Mutations in an antibody Fv against an Aetherobacter DRBM domain-containing protein

The target is a DRBM domain-containing protein from Aetherobacter, or possibly one domain of it: MHWNRAGVDQWICRVPSEAPQYTLKAFIKGDGRWSWEVFAGAAKSPMATGIAGNVGAAKKTAEQFLTRSGYV

The starting Fv has these heavy (H:) and light (L:) chains, each numbered sequentially: VH: EVQLQQSGAELVRPGASVKLSCTTSGFSVSNLLIHWVKQRPEQGLEWIGRLFSYGGSKKYDPKFQGKATITVDTSSNTAYLHLSSLTSEDTAVYYCDGILSSNVKEYWGPGTSVTVSS VL: DIVMTQSPSSLTVTTGEKVTMTCKSSQSLLYSSLGRNILTWYQQKPGQSPKLLIYWADTRDSGVPDRFTGSGSGTDFTLSISGVQAEDLAVYYCQNHLNRPFTFGAGTKLELK

All structures and binding outcomes described here are computed predictions, not measurements.

The first mutant carries H:Leu33→Val, and predicted binding goes up. Leucine at this CDR-H1 position packs against Ser69 in the target's helix (target residues take no prefix), and valine does the same. The shorter, β-branched side chain may fit the space more easily, but the contacts do not explain the gain. This mutant becomes the parent, the design on which further mutations are made.

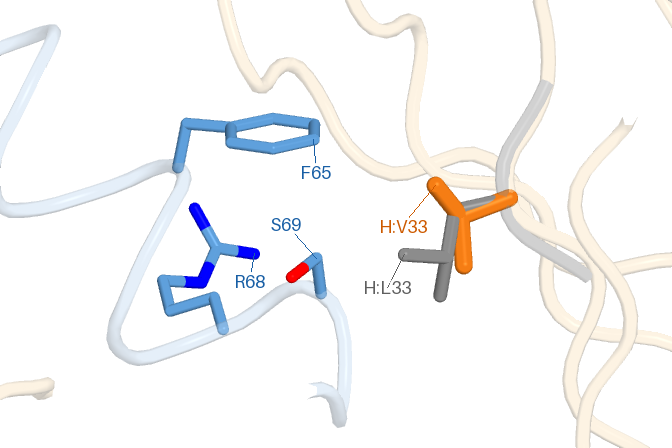
H:Leu33→Val near Phe65, Arg68 and Ser69, with the old side chain in gray, the new one in orange and target residues in blue. Dashes in these pictures mark polar contacts in a single prediction; the discussion ignores those that don't recur across predictions.

For H:Ser57→Asp + L:Leu98→Pro, the prediction is improved binding relative to the parent. In CDR-H2, serine simply rests against Tyr71 in a target loop, whereas aspartate also forms a hydrogen bond with it, a natural pairing of carboxylate and phenol. In CDR-L3, leucine and proline both only graze Val72. Elsewhere, H:Tyr54 gains contact with Ala40, while L:His97 loses its hold on Thr67 and Arg68, and L:Arg100 loses its hydrogen bond to the Gly70 backbone. Either the new bond or a loop stiffened by proline could account for the gain. Both mutations pass into the new parent.

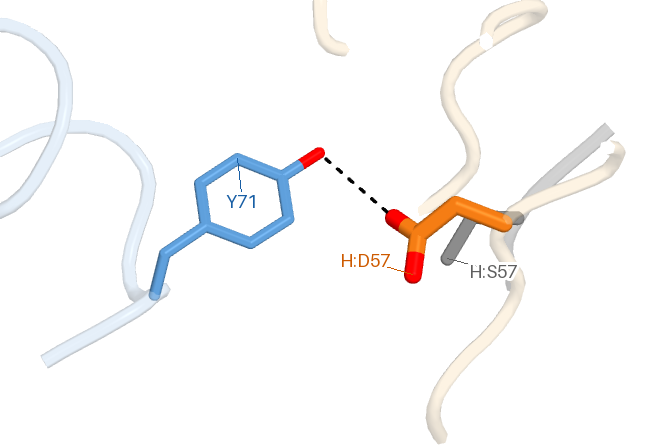
H:Ser57→Asp beside the target's Tyr71.

With H:Phe52→Ile + L:Phe102→Tyr, predicted binding is sharply down. The ring of H:Phe52 in CDR-H2 lies against Phe65 of the helix. Isoleucine contacts Tyr71 instead, and Tyr71 loses both its hydrogen bond with H:Asp57 and its packing with H:Arg50. In CDR-L3, the tyrosine stays against Gly70 and adds a hydrogen bond to its backbone, and L:His97 regains its earlier contacts. Loss of the aromatic pairing is a plausible cause of the drop, although this mutant cannot separate the two mutations. The parent is retained.

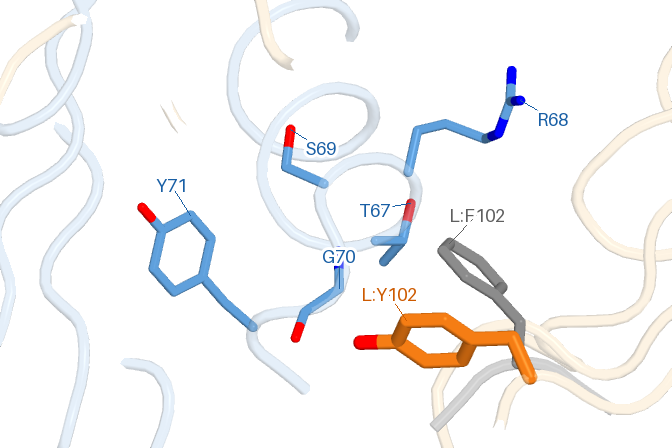
L:Phe102→Tyr with target residues Thr67 through Tyr71.

As a result of H:Tyr54→Lys + L:Leu34→Phe, modelled affinity is neither appreciably gained nor lost. H:Tyr54 in CDR-H2 covers Ala40, Pro46 and Met47, but lysine only brushes Met47. In CDR-L1, L:Leu34 touches Val15 and Glu63, while the larger phenylalanine reaches Met1, Val15, Leu66, Thr67 and Val72. A loss at one site might offset a gain at the other, or neither may matter much. Neither mutation is kept.

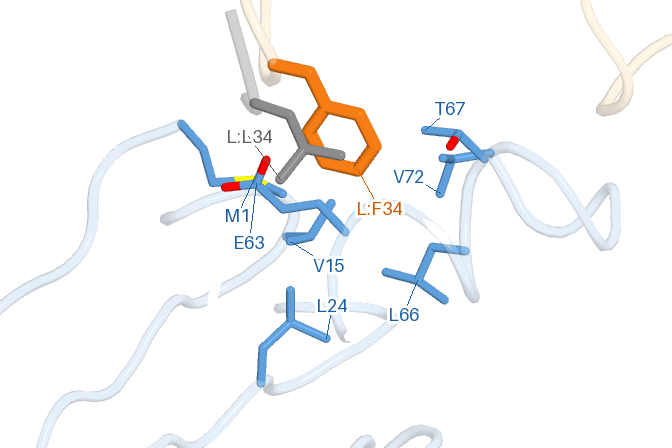
L:Leu34→Phe among Met1, Val15, Leu24, Glu63, Leu66, Thr67 and Val72 of the target.

The interface of L:Ile38→Leu is predicted to be about as good as the parent's. This CDR-L1 residue packs against Thr67, and leucine keeps that contact while extending to Val72. The two side chains are alike in size and hydrophobicity, and the site appears to accept either branching pattern. Isoleucine stays.

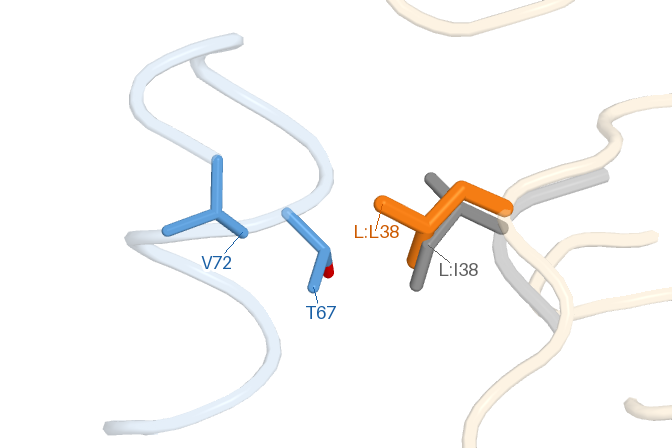
L:Ile38→Leu with the target's Thr67 and Val72.

The model indicates that H:Phe52→Asp greatly weakens the interface. Aspartate gives up Phe65 and instead packs against and hydrogen bonds to Tyr71. H:Ser101 picks up contact with Phe65, but H:Val33, which touches that ring in the parent, loses it, and H:Arg50 comes away from Tyr71. A small, charged group is presumably a poor substitute for a ring on this hydrophobic surface. Because it acts alone, this rejected mutation shows the importance of H:Phe52 and supports the suspicion that isoleucine was harmful there too.

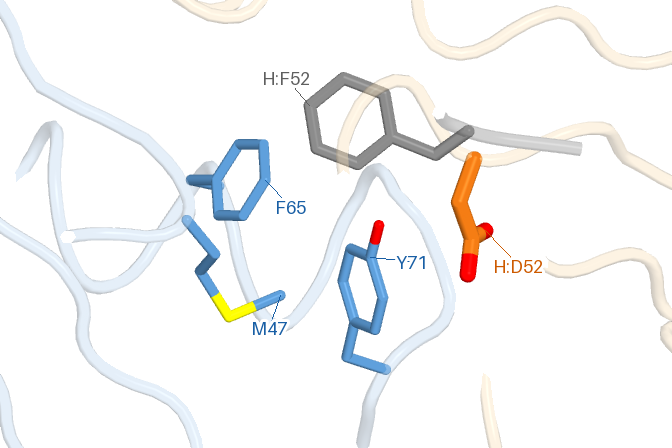
H:Phe52→Asp near the target's Met47, Phe65 and Tyr71.

When H:Tyr54→Lys is made alone, predicted binding stays put. The packing on Ala40, Pro46 and Met47 disappears, and lysine finds no lasting partner. H:Phe52 now touches Met47, and L:Asn99 touches Val72. The tyrosine thus seems dispensable despite its broad contact, perhaps because its neighbor partly covers for it. The parent is unchanged.

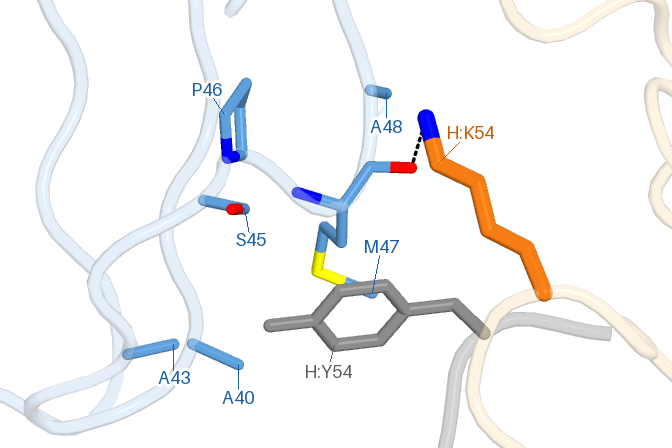
H:Tyr54→Lys with Ala40, Ala43, Ser45, Pro46, Met47 and Ala48 of the target.

For L:Ser33→Tyr + L:Leu34→Phe, the prediction is binding much like the parent's. Serine touches only Pro16, whereas tyrosine spreads over His2 and the stretch from Cys13 to Pro16, with a hydrogen bond to the Arg14 backbone. Phenylalanine keeps Val15 and Glu63 and adds Leu24 and Thr67. CDR-L1 covers more of the target to no evident benefit, possibly because the costs of ordering large side chains and displacing water cancel the gain. The pair is set aside.

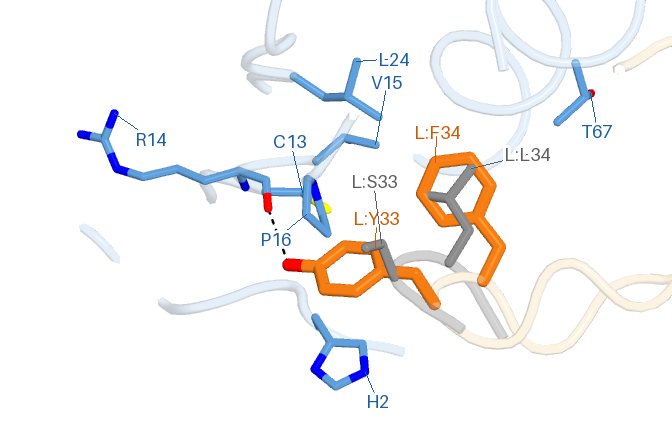
L:Ser33→Tyr + L:Leu34→Phe with the target's His2, Cys13 through Pro16, Leu24 and Thr67.

With H:Phe52→Tyr, predicted binding is flat. The ring still lies against Phe65, and the added hydroxyl allows a hydrogen bond to the backbone of Met47 in a target strand. H:Tyr54 loses Ala40, evidently at little cost. Taken with the isoleucine and aspartate mutants, this suggests that the position needs an aromatic ring on Phe65 and that a hydroxyl is optional. The parent keeps phenylalanine.

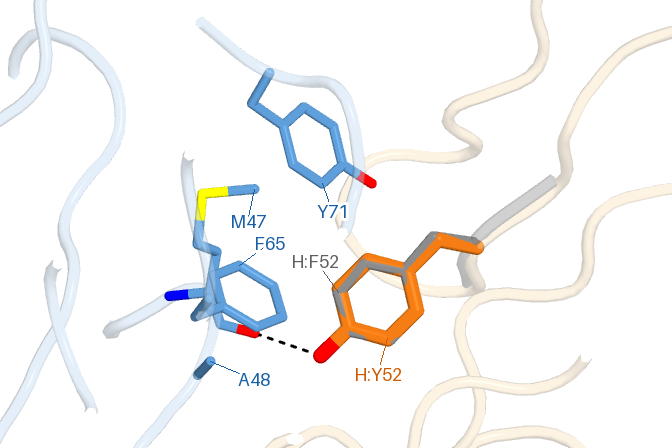
H:Phe52→Tyr with the target's Met47, Ala48, Phe65 and Tyr71.

As a result of H:Ser101→Tyr + L:Tyr55→Leu, much of the modelled affinity is lost. The CDR-H3 serine only skims Trp36, Ala48, Thr49 and Phe65. Tyrosine presses against Ala48 and Phe65, while H:Val33 loses its own contact with Phe65. L:Tyr55, a framework residue, lies along Lys60, Gln64 and Arg68 of the helix and hydrogen bonds to Lys60. Leucine lacks both its reach and its hydroxyl, leaving only a faint touch on Gln64. The lost helix contacts, crowding at Phe65, or both could be responsible, and the mutant is discarded.

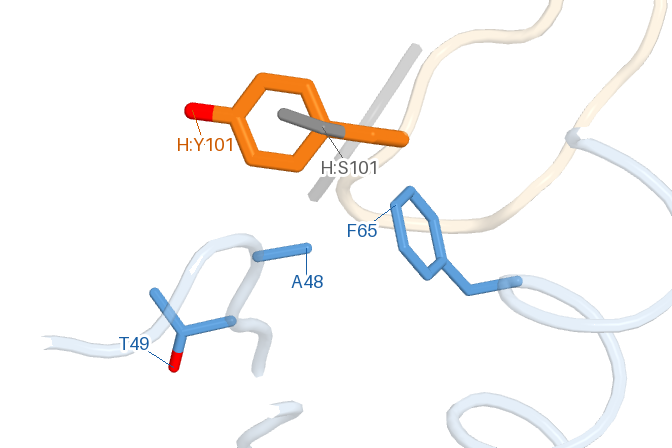
H:Ser101→Tyr beside the target's Ala48, Thr49 and Phe65.

The interface of H:Ser102→Arg + L:Tyr31→Asn is expected to roughly match the parent's. In CDR-H3, arginine stays at the fringe of Trp36, Thr49 and Gly50, as serine does, and also grazes Thr61. In CDR-L1, asparagine retains the tyrosine's contact with Val72 but not with Val15, and L:Ser33 leaves Pro16. H:His35 gains a hydrogen bond to the Ser69 backbone. Reducing CDR-L1 contact here seems to matter as little as enlarging it does. The parent stands.

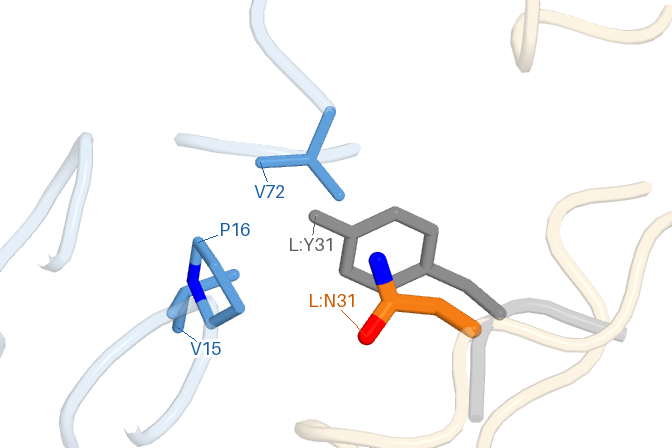
L:Tyr31→Asn near the target's Val15, Pro16 and Val72.

The model indicates that H:Phe52→Tyr + L:Leu34→Phe leaves interface strength essentially intact. Tyrosine again preserves the packing on Phe65 and bonds to the Met47 backbone. Phenylalanine keeps the leucine's partners and adds Met1, Leu24, Leu66, Thr67 and Val72, although L:Ser33 loses Pro16. L:Phe34 has now appeared with three different companion mutations without a net gain, so filling this largely hydrophobic patch seems to offer little. Neither mutation is adopted.

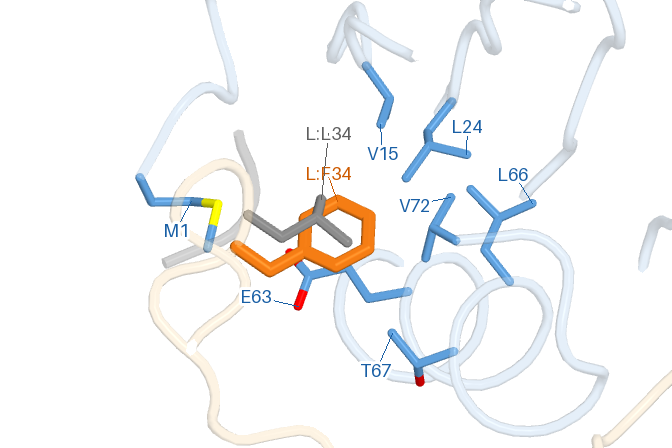
L:Leu34→Phe with target residues Met1, Val15, Leu24, Glu63, Leu66, Thr67 and Val72.

On making H:His35→Thr + H:Ser102→Tyr, predicted binding holds level. The CDR-H1 histidine has only marginal contact with Arg68 and Ser69 in the parent, and threonine has none that persists. Tyrosine, like serine and arginine at this position, merely skirts Trp36, Thr49 and Gly50, here with Ile51 as well. Both sites probably tolerate change because neither engages the target closely. The parent remains.

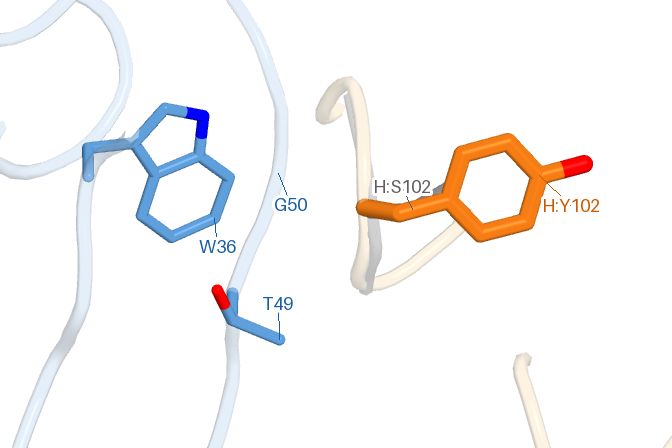
H:Ser102→Tyr near the target's Trp36, Thr49 and Gly50.

For L:Phe102→Ile, the prediction is little change from the parent. Phenylalanine lies against Gly70, where the absence of a side chain lets a ring approach the backbone. Isoleucine hardly reaches it, while H:His35 gains a hydrogen bond to the Ser69 backbone. The ring appears to be optional here, unlike that of H:Phe52. The mutation is not carried forward.

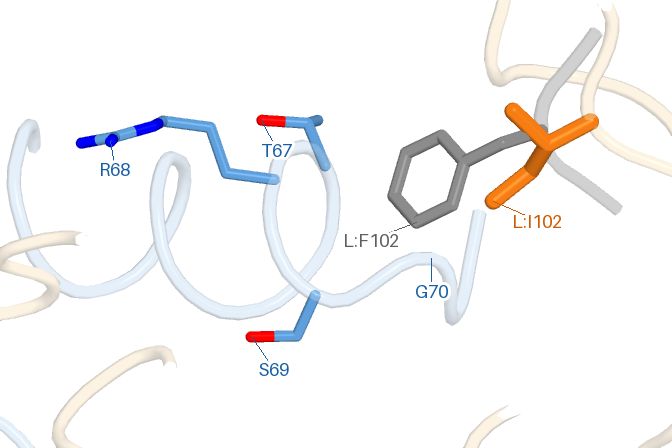
L:Phe102→Ile with the target's Thr67, Arg68, Ser69 and Gly70.

With L:Pro98→Lys, predicted binding is down. Both residues only graze Val72, so direct contact does not explain the result. Elsewhere the interface shifts: L:Tyr31 loses Val15 and H:Tyr54 loses Ala40, while H:Arg50 bonds to the Ser69 backbone, H:Phe52 reaches Tyr71 and L:Leu34 reaches Val72. Proline may hold CDR-L3 in a favorable shape, or the added positive charge may be unwelcome. Proline is retained.

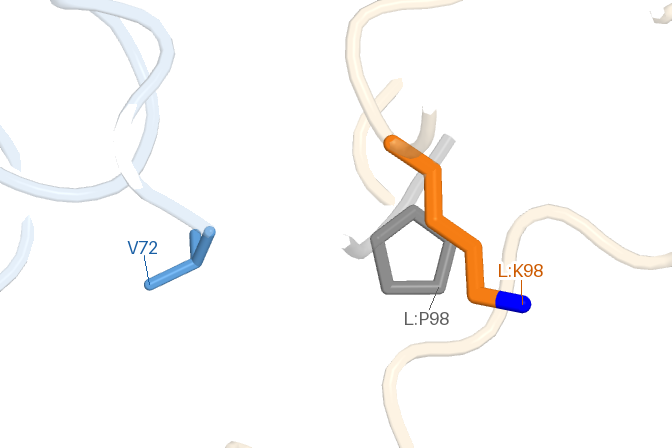
L:Pro98→Lys near the target's Val72.

The best design overall is therefore H:Leu33→Val + H:Ser57→Asp + L:Leu98→Pro, which has a confidently modelled interface and is predicted to bind far better than the starting Fv: VH: EVQLQQSGAELVRPGASVKLSCTTSGFSVSNLVIHWVKQRPEQGLEWIGRLFSYGGDKKYDPKFQGKATITVDTSSNTAYLHLSSLTSEDTAVYYCDGILSSNVKEYWGPGTSVTVSS VL: DIVMTQSPSSLTVTTGEKVTMTCKSSQSLLYSSLGRNILTWYQQKPGQSPKLLIYWADTRDSGVPDRFTGSGSGTDFTLSISGVQAEDLAVYYCQNHPNRPFTFGAGTKLELK

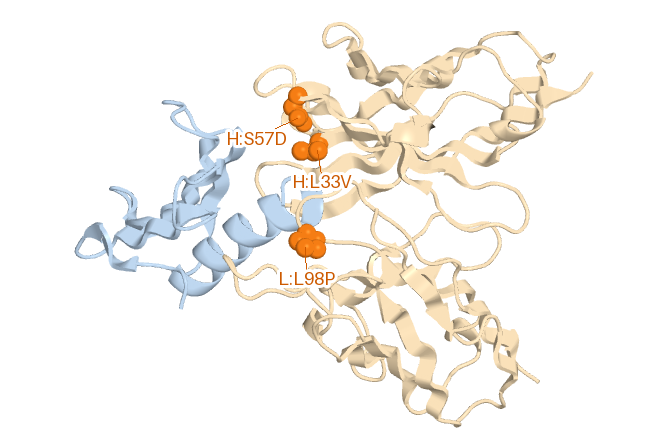
The final complex, with the target in pale blue, the Fv in pale orange and the side chains that differ from the start as orange spheres.

The predictions favor a binder that grips the target's helix from Lys60 to Ser69 and the loop that follows. The clearest requirement is an aromatic side chain at H:52, phenylalanine or tyrosine, against Phe65. They also favor valine over leucine at H:33, beside Phe65 and Ser69, and the combination of aspartate at H:57, hydrogen bonded to Tyr71, with proline at L:98.

Along the helix, the model pairs charges with their opposites, H:Glu106 with Arg68 and L:Arg36 with Glu63. H:Ile99 and H:Val104 pack on Arg68, L:Trp56 spans Lys60 to Thr67, and H:Arg50 bonds to the Gly70 backbone. None of these positions is mutated here, so their importance is inferred from structure alone. L:Tyr55 and a small residue at H:101 are best preserved, since replacing them together is predicted to be very costly.

The predictions argue against aspartate at H:52, probably isoleucine there as well, and lysine at L:98. They give little reason to add bulk at L:33, L:34 or H:102, and they tolerate the loss of the ring at H:54 or L:102. Extra contacts at these sites appear to count for less than keeping the helix, and Phe65 in particular, well packed.